User: My target is the acyl carrier protein from Lysinibacillus, and my starting design is a nanobody.

Target: MDIREYVLTSLQEKHEIEKLENLDELNYVEEGYVDSFGLVQFVFDLEEQFNITFSDEEMMSKDFQIVGKLIQLIEDKLSNL

Starting design: QVQLQESGGGLVQAGGSLRLSCAVSGITGPVGRMYWYRQAPGKQRELVAIILESEPILYADSAKGRFTISRDNTKNTVYLQMDNLKPEDTAVYYCNALIDGRHYWGQGTQVTVSS

Folding the sequences together gives this model.
Amino acid sequence: MDIREYVLTSLQEKHEIEKLENLDELNYVEEGYVDSFGLVQFVFDLEEQFNITFSDEEMMSKDFQIVGKLIQLIEDKLSNL
Amino acid sequence: QVQLQESGGGLVQAGGSLRLSCAVSGITGPVGRMYWYRQAPGKQRELVAIILESEPILYADSAKGRFTISRDNTKNTVYLQMDNLKPEDTAVYYCNALIDGRHYWGQGTQVTVSS
Repeated sequence: MDIREYVLTSLQEKHEIEKLENLDELNYVEEGYVDSFGLVQFVFDLEEQFNITFSDEEMMSKDFQIVGKLIQLIEDKLSNL
Repeated sequence: QVQLQESGGGLVQAGGSLRLSCAVSGITGPVGRMYWYRQAPGKQRELVAIILESEPILYADSAKGRFTISRDNTKNTVYLQMDNLKPEDTAVYYCNALIDGRHYWGQGTQVTVSS
């Protein structure tokens, strides 16, 4: 499954995303798409889906909460496999 | 090969307690994050608790104040102490461990809480 498609579909399961503009800049935690428990579950789902791992430091970073930066991080990890 | 073995499940009366254990074997490196999940009949698997290698524990709202996750890194074992159990806690409980870039699941242990 496409990385961007998976990320956006997973976030849309709880909230409707009506704007397609500036999605890469969306902070999905600050905008209420996930809470802290939901974030842990989302990270687990990403790790299983793409067979990758995020460090604890990465998970706690602000960049992790931004859609475009998260997608880039996933892409970078897959390129290093 | 890596294996996760849960134990400590069983039948208990409401208000009672159980302690689940999950022992990891067959590893060549350190165990990372460890999780407890559960799945009740007809429901999706849900996260109960997580323990990070060096960070505090996070719990589902349904578990807060009643459940305590802990780990013994010398035994590569995670525990779930479950107190004040309720019938809605009835489920198969699974542990998961992140080891060398992969998630591994145990086979699960049944917890049944009678009213």

How does the nanobody sit on it?

Reply: The structures and binding effects here are a prediction model's presumably reasonable guesses, not measurements. Numbering runs sequentially along each chain, without an antibody scheme.

The nanobody covers a mostly helical face. Its Y35, Y37, N96, H103 and W105 surround target F44, while its L47, I50, L58 and A60 cover target F37 and V40. Binder R33 forms salt bridges with target E47 and D56, and binder R45 with target E48.

User: What does L58→K/L98→I do?

Reply: L58 in CDR2 rests on target F37 and V40, and L98 in CDR3 on target T53. The variant scores above the start and becomes the working design. K58 still lies against V40 and adds a hydrogen bond to target S36, while I98 stays on T53. Lysine's long stem and polar tip may suit the edge of a hydrophobic patch, though this pair cannot separate the swaps.

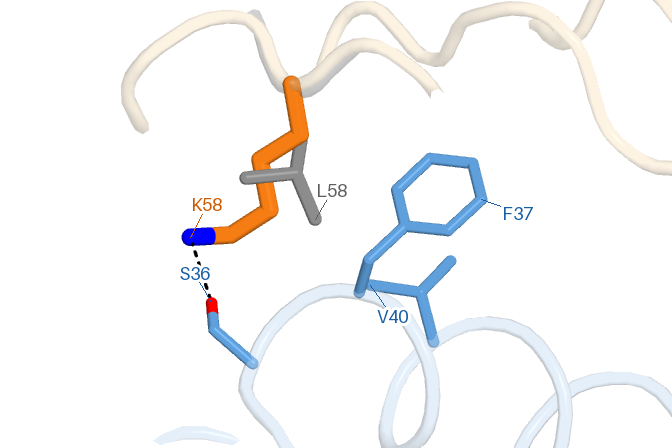
L58→K beside target S36, F37 and V40, with the old side chain gray, the new one orange and target residues blue. In every panel, a dashed line is a polar contact in that particular model; only those that persist from model to model count as bonds in the text.

User: And L52→F?

Reply: L52 in CDR2 only grazes target D56. Phenylalanine scores above the working design and is kept. Its ring lies against target D56, M59 and M60, and the backbone of binder E53 gains a hydrogen bond to D56. The broader side chain probably covers surface that leucine cannot reach.

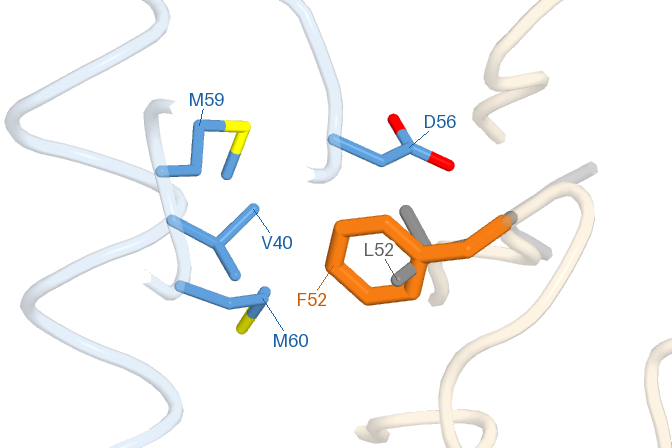
L52→F with target V40, D56, M59 and M60.

User: What about M34→T/G101→E?

Reply: M34 in CDR1 has no stable target contact, and G101 in CDR3 hydrogen-bonds to target T53 through its backbone. Together the swaps score above the working design, so both carry forward. T34 stays off the target and E101 makes the same bond, leaving the gain unexplained.

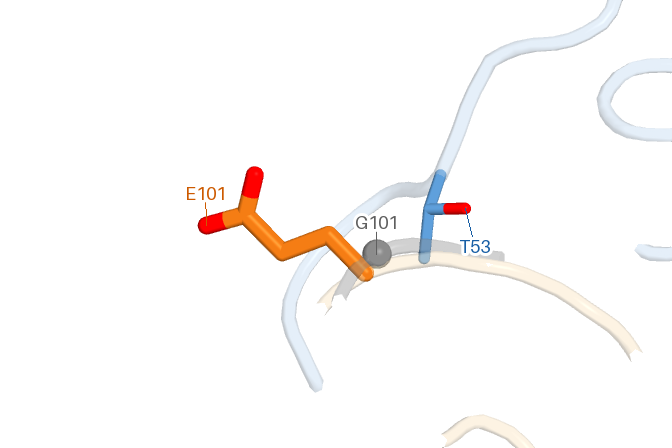
G101→E with target T53.

User: How does I98→G/R102→Y fare?

Reply: In CDR3, I98 leans on target T53, which R102 just brushes. This variant scores far below the working design and is dropped. G98 loses its contact, Y102 only skims target N51 and T53, and target V40 trades binder L47 for F52. Glycine may leave a gap or loosen the loop, but the tyrosine could share the blame.

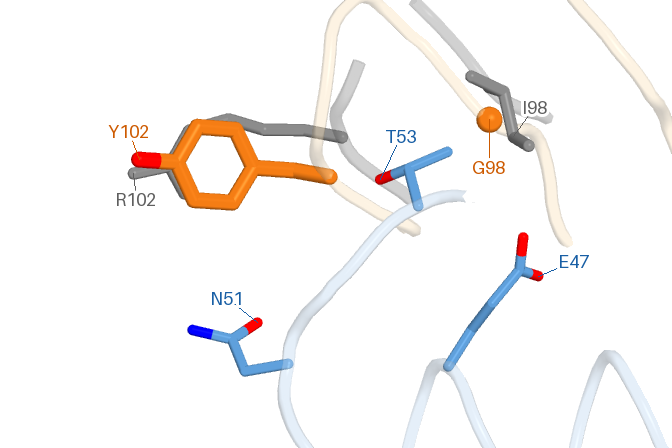
I98→G/R102→Y with target E47, N51 and T53.

User: What happens with Y35→N?

Reply: Y35 in CDR1 presses against target F44. The swap lands far below the working design, so tyrosine stays. N35 hardly reaches F44, and binder R33 loses its salt bridge to target D56. A small amide seems a poor substitute for packing between aromatic rings.

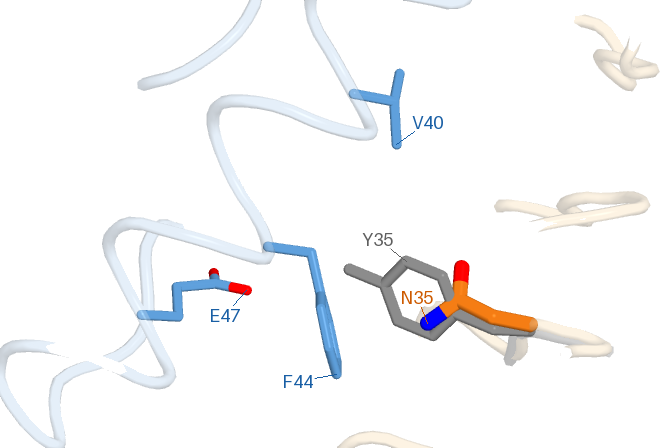
Y35→N with target V40, F44 and E47.

User: And E55→D?

Reply: E55 in CDR2 touches target M60. The variant scores about level with the working design, which is unchanged. The shorter D55 makes no lasting contact, suggesting that this touch contributes little.

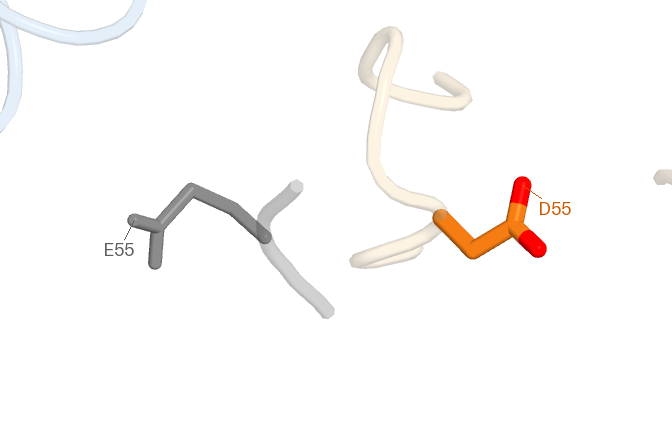
E55→D, with the old binder laid onto the new pose and no target residue near enough to draw.

User: What of V31→I/E101→D?

Reply: V31 in CDR1 has no consistent contact, while E101's backbone bonds to target T53. The result is roughly even with the working design, and neither swap is adopted. I31 remains off the target and D101 keeps the bond, which presumably depends little on side-chain length.

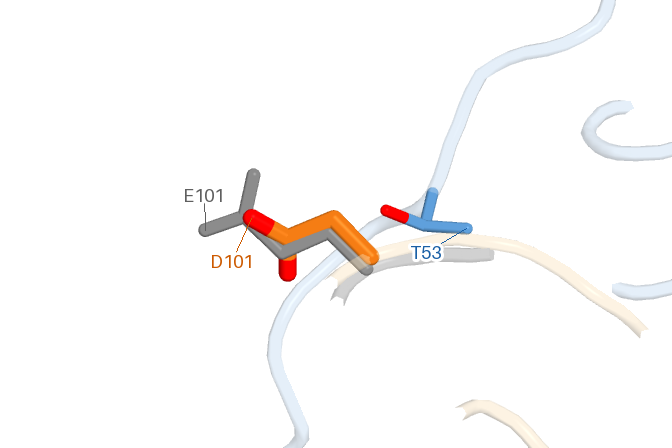
E101→D with target T53.

User: What does Y35→R give?

Reply: Y35 is part of the cluster around target F44. With arginine there, the design scores far below the working design and is set aside. R35 still meets F44 and even adds a salt bridge to target E47, so the contacts alone do not explain the drop. Perhaps the site needs a ring, or burying a charge costs more than the bridge returns.

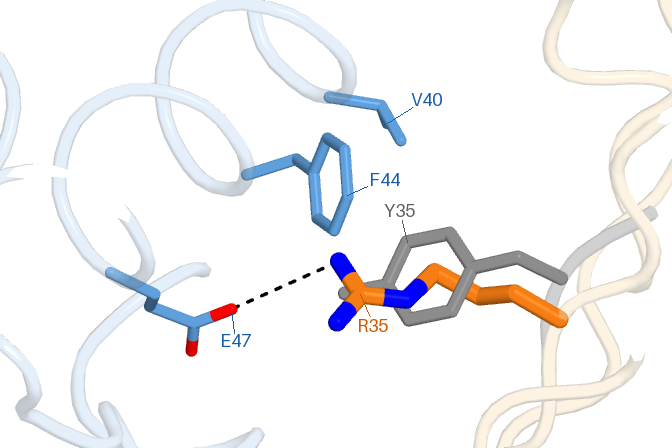
Y35→R with target V40, F44 and E47.

User: How about I57→P/E101→D?

Reply: I57 in CDR2 does not steadily touch the target, and E101 has its backbone bond to target T53. This pair scores on a par with the working design and is not kept. P57 makes no stable contact either, and D101 preserves the bond. Binder F52 slips off target M59, apparently at little cost.

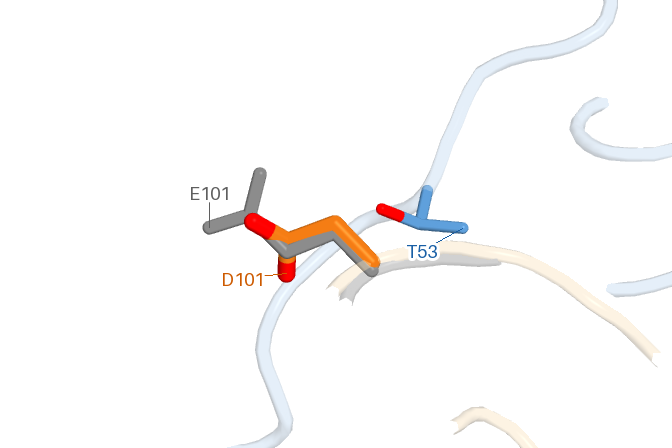
E101→D beside target T53.

User: What if F52→L restores the leucine?

Reply: F52 spans target D56, M59 and M60. The reversal scores below the working design, so F52 remains. Leucine only brushes D56 and M60, supporting the idea that the ring's reach matters.

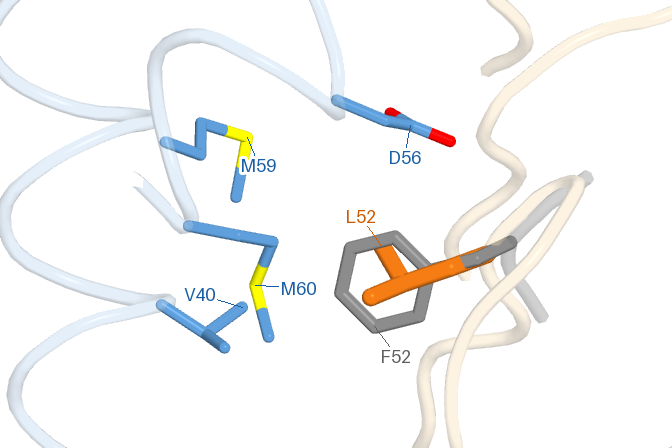
F52→L with target V40, D56, M59 and M60.

User: And Y35→R/E53→I?

Reply: Y35 contacts target F44. E53 in CDR2 bonds through its backbone to target D56, but also puts a like charge near it. The variant falls far below the working design and is discarded. R35 again meets target F44 and E47, I53 sheds both the repulsion and the bond, and binder N96 leaves F44. Since Y35→R alone does comparable harm, it is the likely cause.

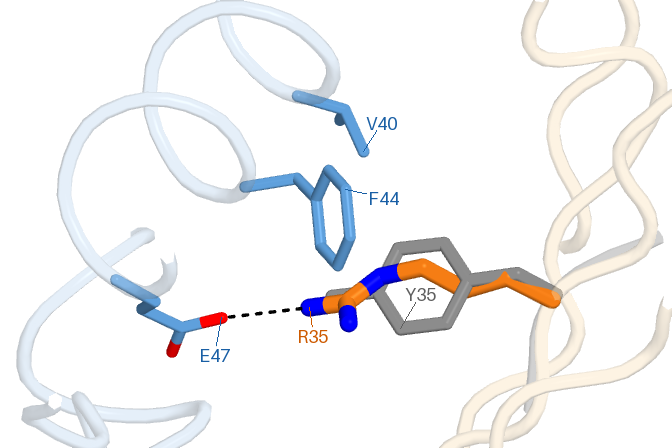
Y35→R beside target V40, F44 and E47.

User: What does I98→L show?

Reply: I98 sits against target T53. Leucine scores about the same, and the working design keeps isoleucine. L98 also rests on T53, although binder E101's backbone bond there is lost. Either side chain seems adequate, which points to K58 as the likelier source of the gain from L58→K/L98→I.

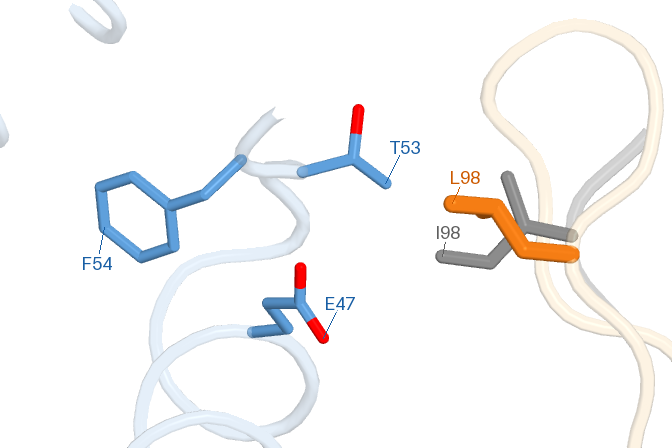
I98→L with target E47, T53 and F54.

User: How does E55→G/K58→R do?

Reply: E55 touches target M60, while K58 bonds to target S36 and, in the working design, lies along F37 and V40. The variant roughly ties with that design and is not taken up. G55 loses its contact, and R58 retains S36 and F37. Arginine plausibly offers the same combination of long stem and hydrogen-bonding tip.

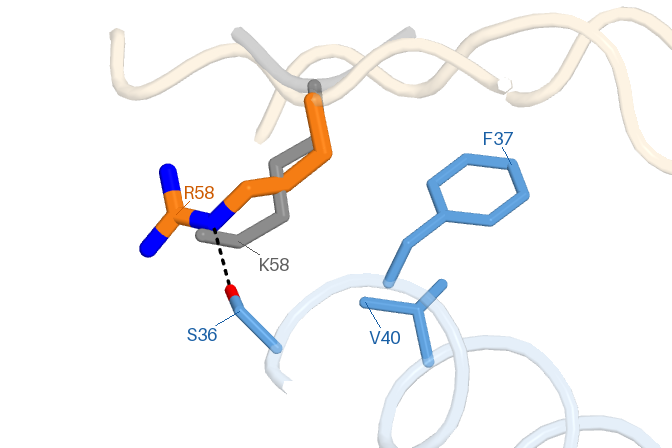
K58→R with target S36, F37 and V40.

User: And F52→Y/K58→V?

Reply: F52 covers target D56, M59 and M60, and K58 reaches target S36, F37 and V40. These swaps score below the working design, so neither stays. Y52 holds only M59, V58 holds only F37, and binder E55 leaves M60. Valine's side chain cannot hydrogen-bond, and tyrosine's hydroxyl may displace the ring, so either could be responsible.

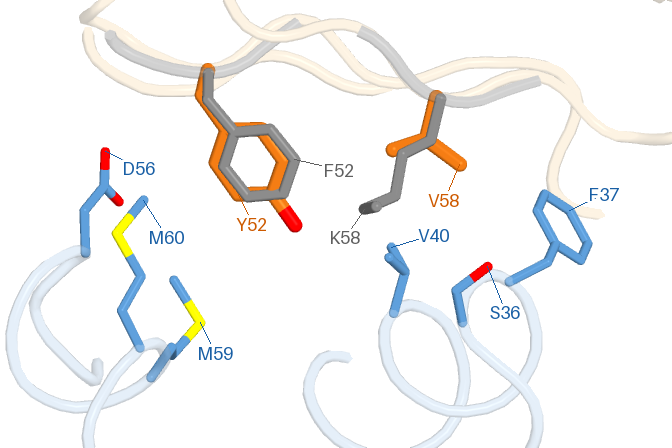
F52→Y/K58→V with target S36, F37, V40, D56, M59 and M60.

User: What about R33→K/N96→V?

Reply: R33 in CDR1 bridges target E47 and D56, bonds to the backbone of target F54 and rests on target M59. N96 in CDR3 touches target F44. The pair scores far below the working design and is rejected. K33 keeps all but the D56 bridge, V96 stays on F44, and binder S54 gains hydrogen bonds to D56. Lysine's single amine probably cannot span both acids as arginine's broad tip does, though valine may also contribute.

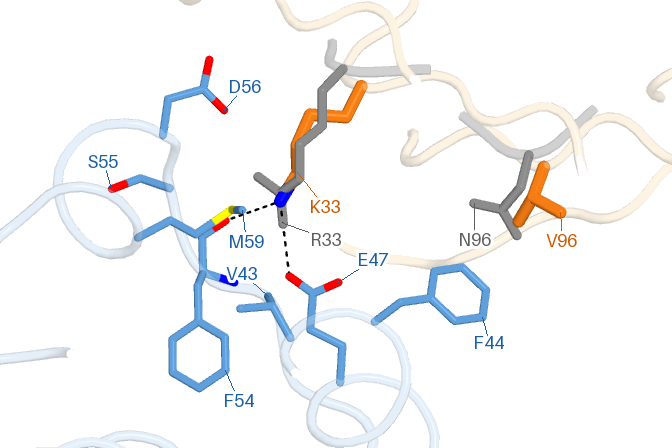
R33→K/N96→V with target F44, E47, F54, D56 and M59.

User: What comes of R33→Y/Y59→W?

Reply: R33 holds that network around target E47 and D56, whereas Y59 in CDR2 merely grazes target F37. The outcome is far below the working design, which stands. The variant cannot be placed reliably on the target, so its contacts are unknown. Losing the positive charge between two acids is a plausible cause, but is not isolated here.

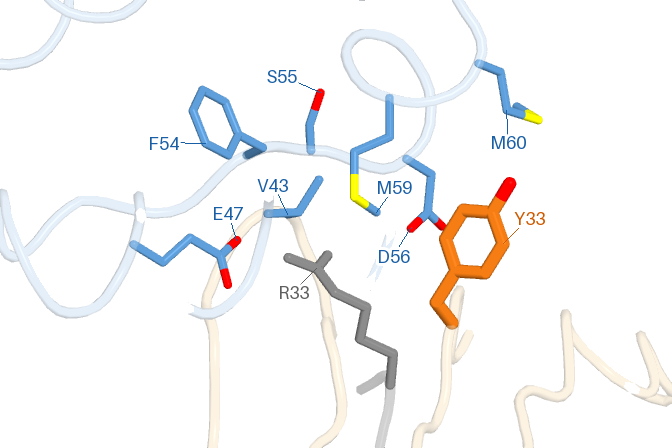
R33→Y with target E47, F54, D56 and M59.

User: And E55→D/N96→Q?

Reply: E55 meets target M60, and N96 meets target F44. This variant scores below the working design and is left behind. D55 loses its contact. Q96 still touches F44, but binder H103 and W105 come away from it, while binder Y35 gains a hydrogen bond to target E47. Because E55→D alone is neutral, the longer glutamine is the likely culprit, perhaps by crowding its neighbors.

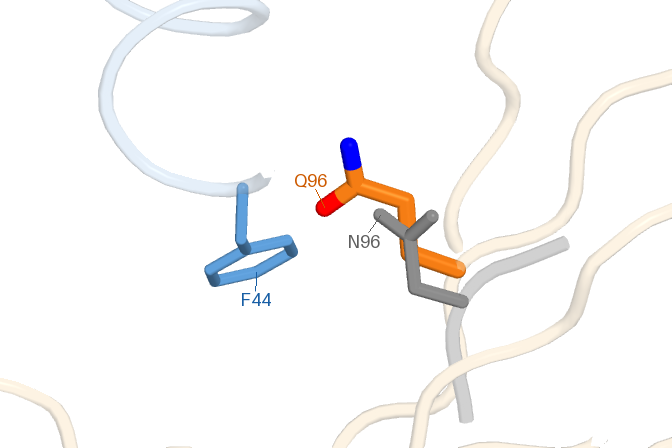
N96→Q with target F44.

User: Which design is best overall?

Reply: The one carrying M34→T/L52→F/L58→K/L98→I/G101→E. It scores far above the start, and its interface is predicted with confidence.

Final design: QVQLQESGGGLVQAGGSLRLSCAVSGITGPVGRTYWYRQAPGKQRELVAIIFESEPIKYADSAKGRFTISRDNTKNTVYLQMDNLKPEDTAVYYCNAIIDERHYWGQGTQVTVSS

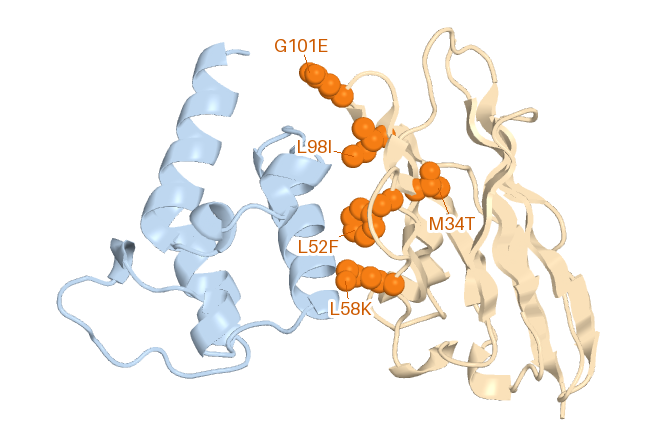
The whole final complex, with the target pale blue, the binder pale orange and side chains that differ from the start as orange spheres.

User: What does this target want from a binder?

Reply: The predictions favor a snug, largely aromatic cluster around target F44, built from binder Y35, Y37, H103, W105 and a compact N96. They favor arginine at binder position 33 to span target E47 and D56, and phenylalanine at 52 to cover target D56, M59 and M60. Binder position 58 suits lysine or probably arginine, reaching target S36 beside the hydrophobic patch that binder L47, I50 and A60 help cover. At binder position 98, either isoleucine or leucine serves against target T53.

Binder positions 31, 55 and 57 appear tolerant, and either acid works at 101. The predictions argue against asparagine or arginine at 35, even with an added salt bridge, and against leucine at 52. Less certainly, since these swaps come in pairs, they also disfavor replacing binder R33, lengthening N96, or putting valine at 58 or glycine at 98.